The target is a response regulator from a Gammaproteobacteria bacterium: MTVAAGDTKSVLIVDDDASLRQMLCWAFEDKGYYTWGAGDSASAIDAVRGLSFSFALIDYHLPDGDGLTLMQLLKSHAPRLRLVLMSGDPSTVAAALGGRNAAVTFFEKPVPVLKIDRLFLGKTQA

The starting binder is a 113-residue nanobody: QVQLVESGGGLVQPGRSLRLSCAASGYTISRRTMAWYRQAPGKQRELVASIFNERQTYYADSVKGRFTISRDNGKNTVYLQMNSLKPEDTAVYYCNVRNSDYWGQGTQVTVSS

The site spans a target helix carrying Cys25, Trp26, Glu29 and Asp30, a strand from Tyr34 to Gly37, and nearby loops. Numbering runs sequentially along each chain and follows no antibody scheme. All structures and binding outcomes here are computed predictions, not measurements.

## Candidate 1

Binder Ser50, in CDR2, only grazes target Trp36. Is Ser50Leu an upgrade over the starting design?

No, it is a predicted downgrade. The binder cannot be placed reliably, perhaps because leucine needs more room than this spot offers.

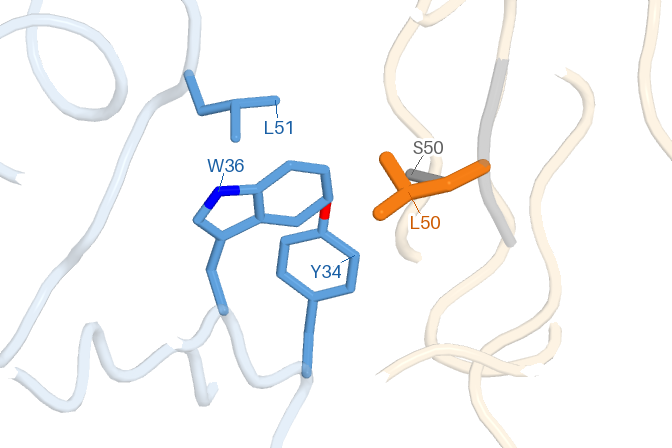
Ser50Leu overlaid on the earlier pose, with the old side chain gray, the new one orange, and target Tyr34, Trp36 and Leu51 blue. Each close-up shows one of several predicted models, with close polar atoms joined by dashes; the text counts only contacts that most of the models share.

## Candidate 2

What does Ser50Pro, at the same spot beside target Trp36, do to affinity?

It lowers predicted affinity, again leaving the pose uncertain. Proline removes a backbone hydrogen-bond donor and may distort the binder's strand.

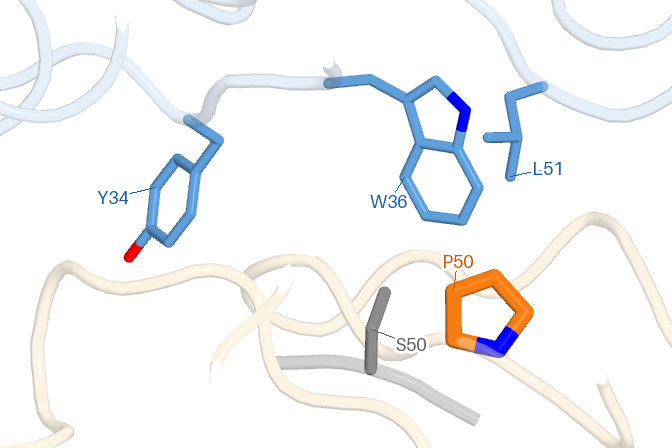
Ser50Pro with target Tyr34, Trp36 and Leu51.

## Candidate 3

Binder Gln56, in CDR2, makes no lasting target contact. How does Gln56Arg compare with the running best?

It is predicted to outperform it, and is carried forward. Arg56 hydrogen-bonds to target Ser10 and the backbones of target Asp7 and Ser52, and rests against Tyr34. Binder Arg55 gains a salt bridge to target Asp7, and binder Ser100 meets target Trp26. Arginine's reach and multiple donors probably bridge a gap that glutamine cannot.

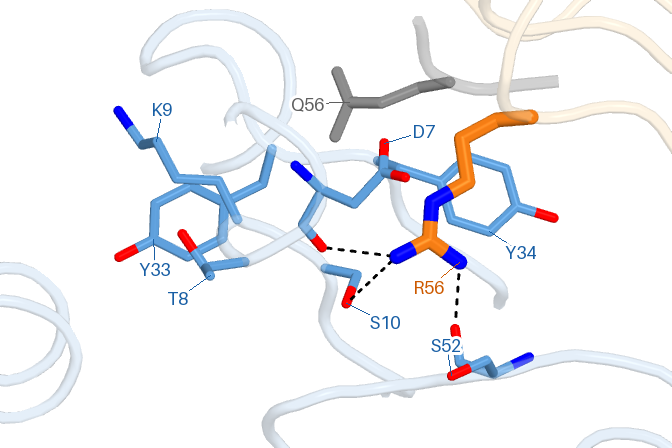
Gln56Arg with target Asp7, Ser10, Tyr34 and Ser52.

## Candidate 4

Binder Ser50 still just brushes target Trp36. Does Ser50Thr favour or disfavour binding?

It disfavours predicted binding. Thr50 packs against Trp36 and neighbouring contacts form, but binder Phe52 loses target Tyr33 and binder Arg55 loses its salt bridge. In this background, the rearrangement apparently costs more than it returns.

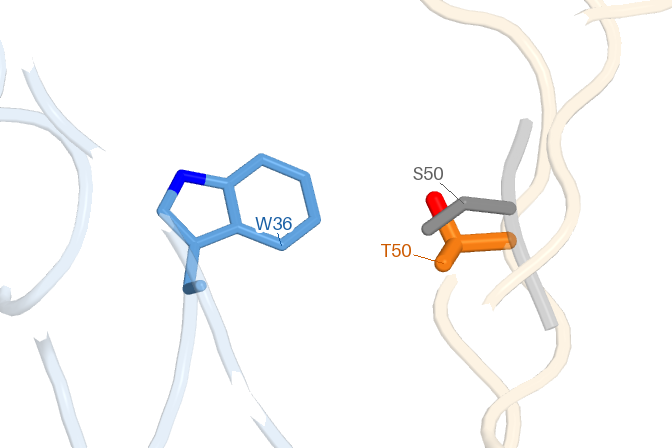
Ser50Thr with target Trp36.

## Candidate 5

Binder Glu54 has no regular partner, while binder Tyr58 and Ser100 lie against target Leu51 and Trp26, respectively. Is Glu54Pro/Tyr58Val/Ser100Gly an upgrade?

No, it is a large predicted downgrade. Val58 touches target Tyr34 and Leu51, and binder Ser50 hydrogen-bonds to that tyrosine. However, binder Gly100 and Tyr102 no longer hold Trp26, and the Arg55 salt bridge disappears. The binder may shift away from the helix, though no single mutation can be blamed.

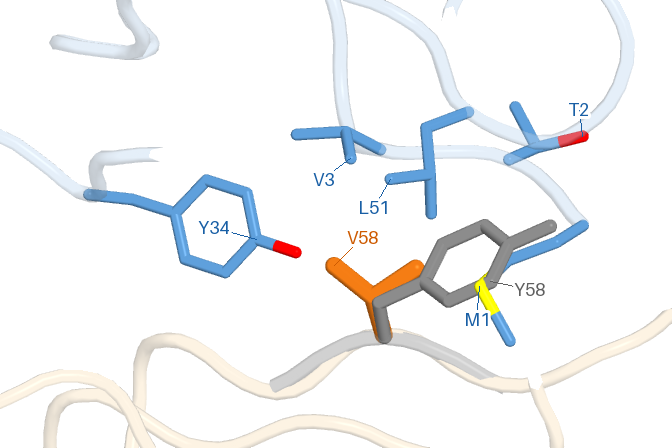
Tyr58Val, with the old binder overlaid on the new pose, near target Tyr34 and Leu51.

## Candidate 6

Binder Arg32, in CDR1, lies against target Trp26 and forms salt bridges with Glu29 and Asp30. What does Arg32Leu do to affinity?

Predicted affinity falls sharply, and no dependable pose emerges. Leucine cannot pair with the helix's acidic residues, which likely explains the loss.

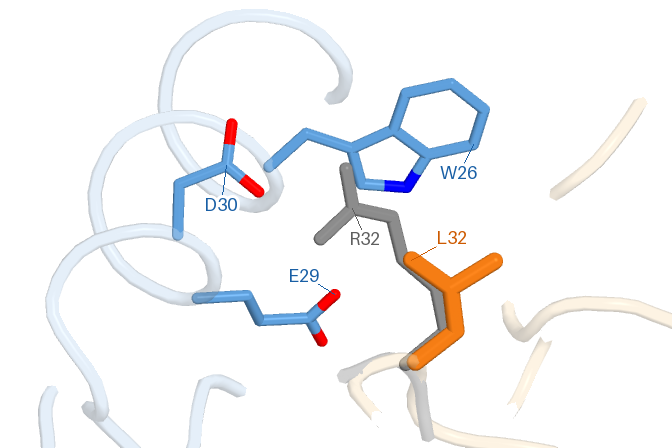
Arg32Leu overlaid on the earlier pose, with target Trp26, Glu29 and Asp30.

## Candidate 7

Binder Glu54, in CDR2, has no consistent hold on the target. How does Glu54Pro alone compare with the running best?

It matches it closely in predicted affinity and is not kept. Pro54 also lacks a partner, although binder Asn99 now meets target Gln22. The loop seems to tolerate proline.

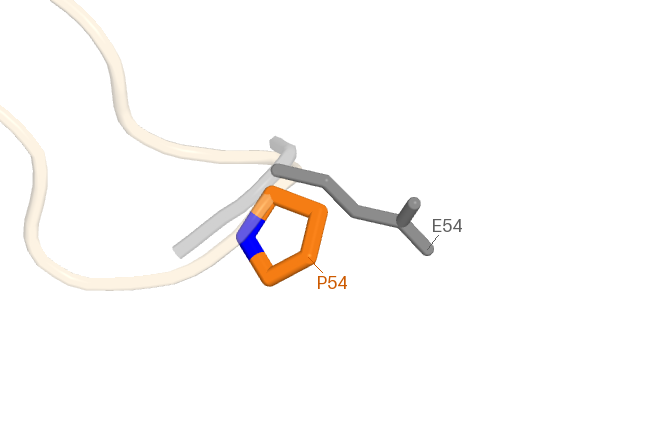
Glu54Pro, with no target residue near enough to draw.

## Candidate 8

Binder Phe52, in CDR2, sits against target Tyr33 and Tyr34. Does Phe52Leu favour or disfavour binding?

It strongly disfavours modelled binding. Leu52 keeps only Tyr34, and binder Tyr102 loses target Trp26. New hydrogen bonds, from binder Ser50 to target Tyr34 and binder Arg56 to the target's Lys9 backbone, do not compensate. A flat ring probably fits this aromatic patch better.

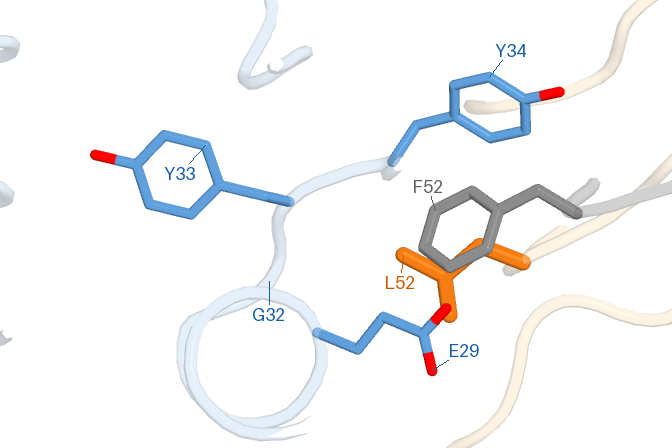
Phe52Leu with target Tyr33 and Tyr34.

## Candidate 9

Binder Tyr27 and Ser100 touch target Trp26, and binder Arg98 lies against target Trp36. Is Tyr27Phe/Arg98Lys/Ser100Asn an upgrade?

No, it is a steep predicted downgrade, with no trustworthy pose. Even these conservative changes may disturb packing around the tryptophans, but their effects cannot be separated.

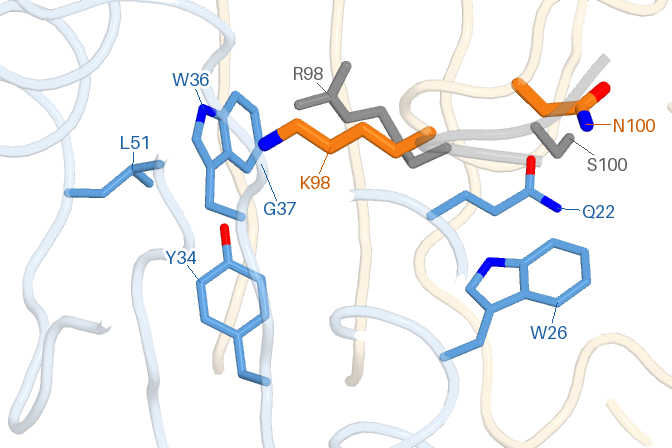
Ser100Asn and Arg98Lys overlaid on the earlier pose, with target Gln22, Trp26 and Trp36.

## Candidate 10

Binder Arg32 pairs with target Glu29 and Asp30, binder Arg55 pairs with target Asp7, and binder Ser100 touches target Trp26. What does Arg32Lys/Arg55Gly/Ser100Lys do to affinity?

It greatly lowers predicted affinity, leaving the placement unresolved. Lysine may imitate arginine's geometry poorly, glycine cannot form the salt bridge, and Lys100 could crowd the helix. Any of these might contribute.

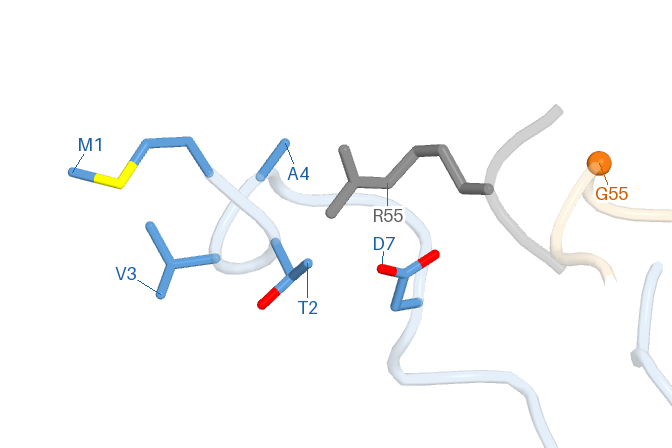
Arg55Gly overlaid on the earlier pose, with target Met1 to Ala4 and Asp7.

## Candidate 11

Binder Arg56 hydrogen-bonds to target Asp7, Ser10 and Ser52 and leans on Tyr34. How does Arg56Met compare with the running best?

It falls far short in the prediction, without a settled pose. Methionine offers length but no side-chain donors, suggesting that arginine's charged tip matters here.

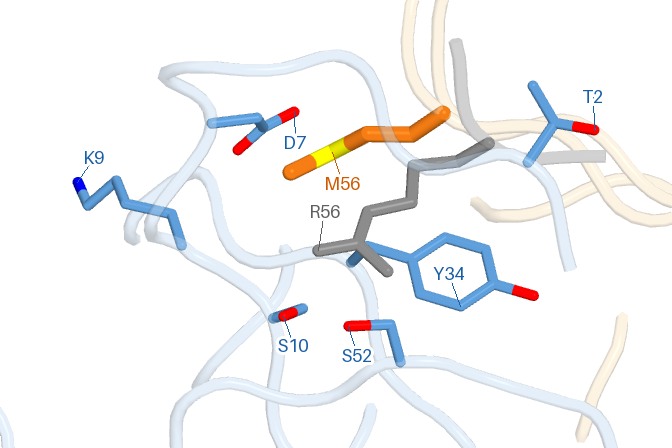
Arg56Met with target Asp7, Ser10, Tyr34 and Ser52.

## Candidate 12

Binder Asp101, in CDR3, scarcely reaches target Gln22. Does Asp101Gly favour or disfavour binding?

It disfavours computed binding. Gly101 is just as marginal, so the contacts do not explain the result.

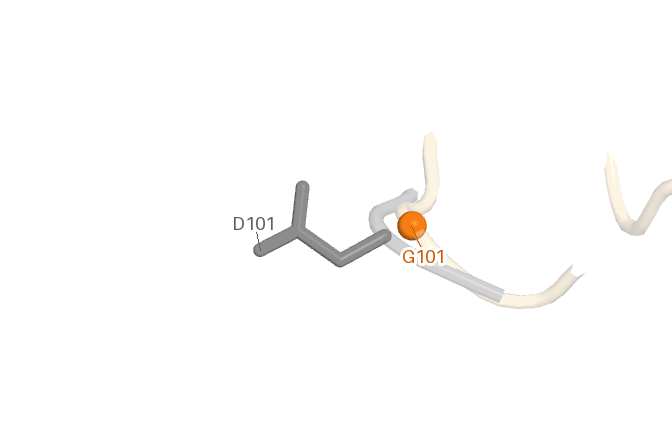
Asp101Gly, with no target residue close enough to show.

## Candidate 13

Binder Arg31 skims target Glu29 and Asp30, while binder Arg55 and Arg98 engage target Asp7 and Trp36, respectively. Is Arg31Lys/Arg55Tyr/Arg98Leu an upgrade?

No, it is a predicted downgrade. Lys31 stays peripheral and Leu98 still meets Trp36, but Tyr55 finds no stable partner. The lost salt bridge is a plausible cause, though it is not isolated.

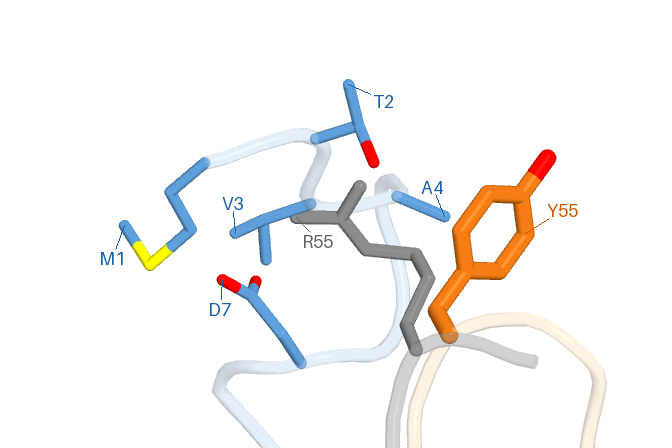
Arg55Tyr with target Met1 to Ala4 and Asp7.

## Candidate 14

Binder Ser50 grazes target Trp36, binder Glu54 lacks a partner, and binder Ser100 rests on target Trp26. What does Ser50Thr/Glu54Pro/Ser100Gly do to affinity?

It raises predicted affinity, and all three mutations are carried forward. Pro54 now packs against target Tyr34, while Thr50 and Gly100 make only glancing contact. Binder Arg32 and Asn53 gain hydrogen bonds to the backbones of target Trp26 and Glu29. Binder Phe52 trades target Tyr33 for Trp36, and binder Arg55 loses its salt bridge. Neither Ser50Thr nor Glu54Pro helps alone, so the mutations may cooperate to reseat the loops.

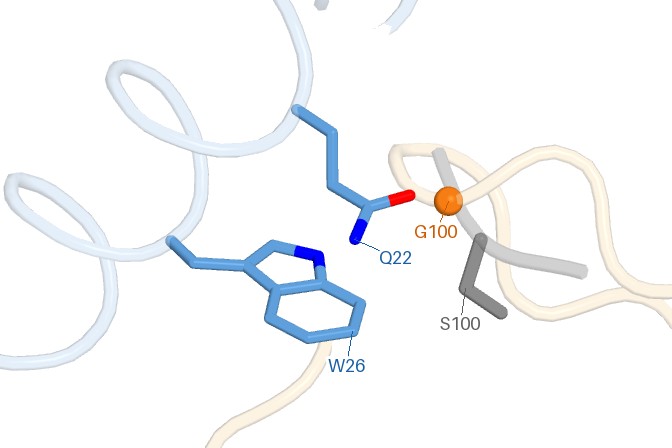
Ser100Gly with target Gln22 and Trp26.

## Candidate 15

Binder Phe52 covers target Tyr34 and Trp36, and binder Asn53 bonds to the target's Glu29 backbone. Binder Asn99 touches target Cys25 and hydrogen-bonds with Trp26, Glu29, Thr35 and Gly37. How does Phe52Val/Asn53Leu/Asn99Met compare with the running best?

It falls far short in predicted affinity, and no convincing pose appears. Removing an aromatic ring and two amides together probably costs both packing and hydrogen bonds.

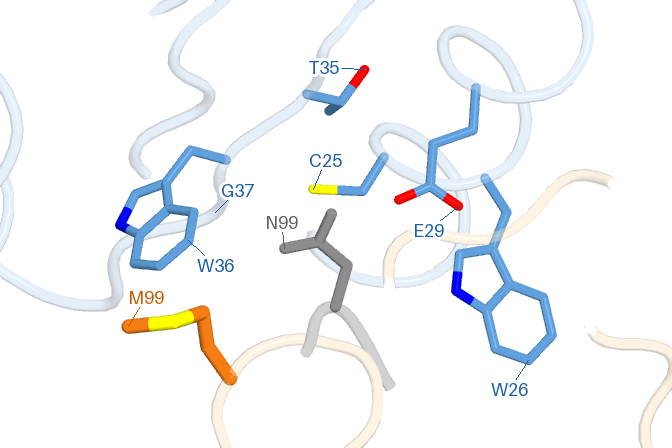
Asn99Met overlaid on the earlier pose, with target Cys25, Glu29, Thr35 and Gly37.

## Candidate 16

Binder Tyr58, in CDR2, rests against target Leu51. Does Tyr58Val favour or disfavour binding?

It favours predicted binding and is kept. Val58 retains the Leu51 contact. A compact aliphatic group may fit better against leucine, though the contacts alone do not explain the gain.

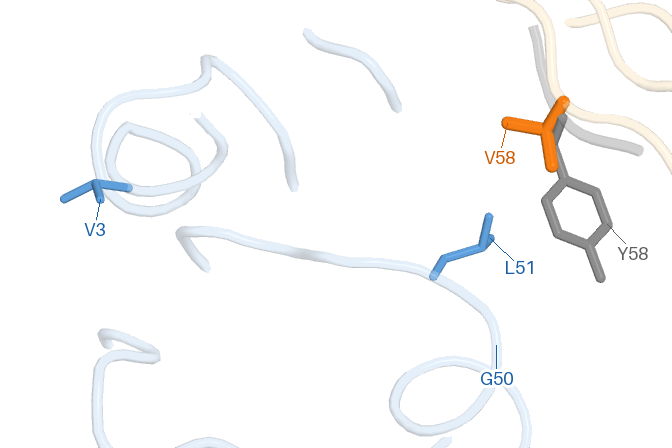
Tyr58Val with target Val3, Gly50 and Leu51.

## What this target wants

The overall best, Ser50Thr/Glu54Pro/Gln56Arg/Tyr58Val/Ser100Gly, has a confidently modelled interface and is predicted to bind far better than the start: QVQLVESGGGLVQPGRSLRLSCAASGYTISRRTMAWYRQAPGKQRELVATIFNPRRTVYADSVKGRFTISRDNGKNTVYLQMNSLKPEDTAVYYCNVRNGDYWGQGTQVTVSS

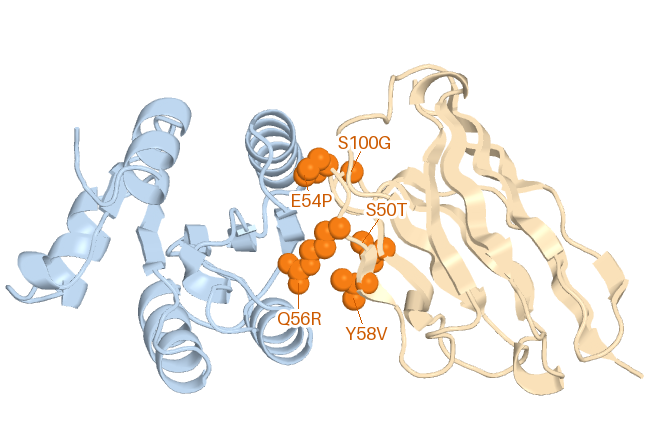
The final complex, with the target pale blue, the binder pale orange and the mutated side chains as orange spheres.

This design differs from the poorly faring candidate 5 only by Ser50Thr. Threonine therefore helps alongside Pro54, Val58 and Gly100, although it hurts in candidate 4: a mutation's value depends on its background.

At the target helix, the predictions favour arginine at binder position 32 for Glu29 and Asp30, with binder Tyr27 and Tyr102 against Trp26. The small amide of binder Asn99 ties that helix to the strand's backbone.

Over target Tyr34 and Trp36, they favour packing by the binder's aromatic Phe52, supported by its Leu47, Pro54, Arg56 and Arg98. Arg56 ends up keeping its Tyr34 contact without its earlier hydrogen bonds. With binder Thr50 in place, a compact valine at binder position 58 suits target Leu51.

The predictions discourage leucine or proline at binder position 50, glycine at 101, hydrophobic replacements for Arg32 or Arg56, and removal of the Phe52 ring.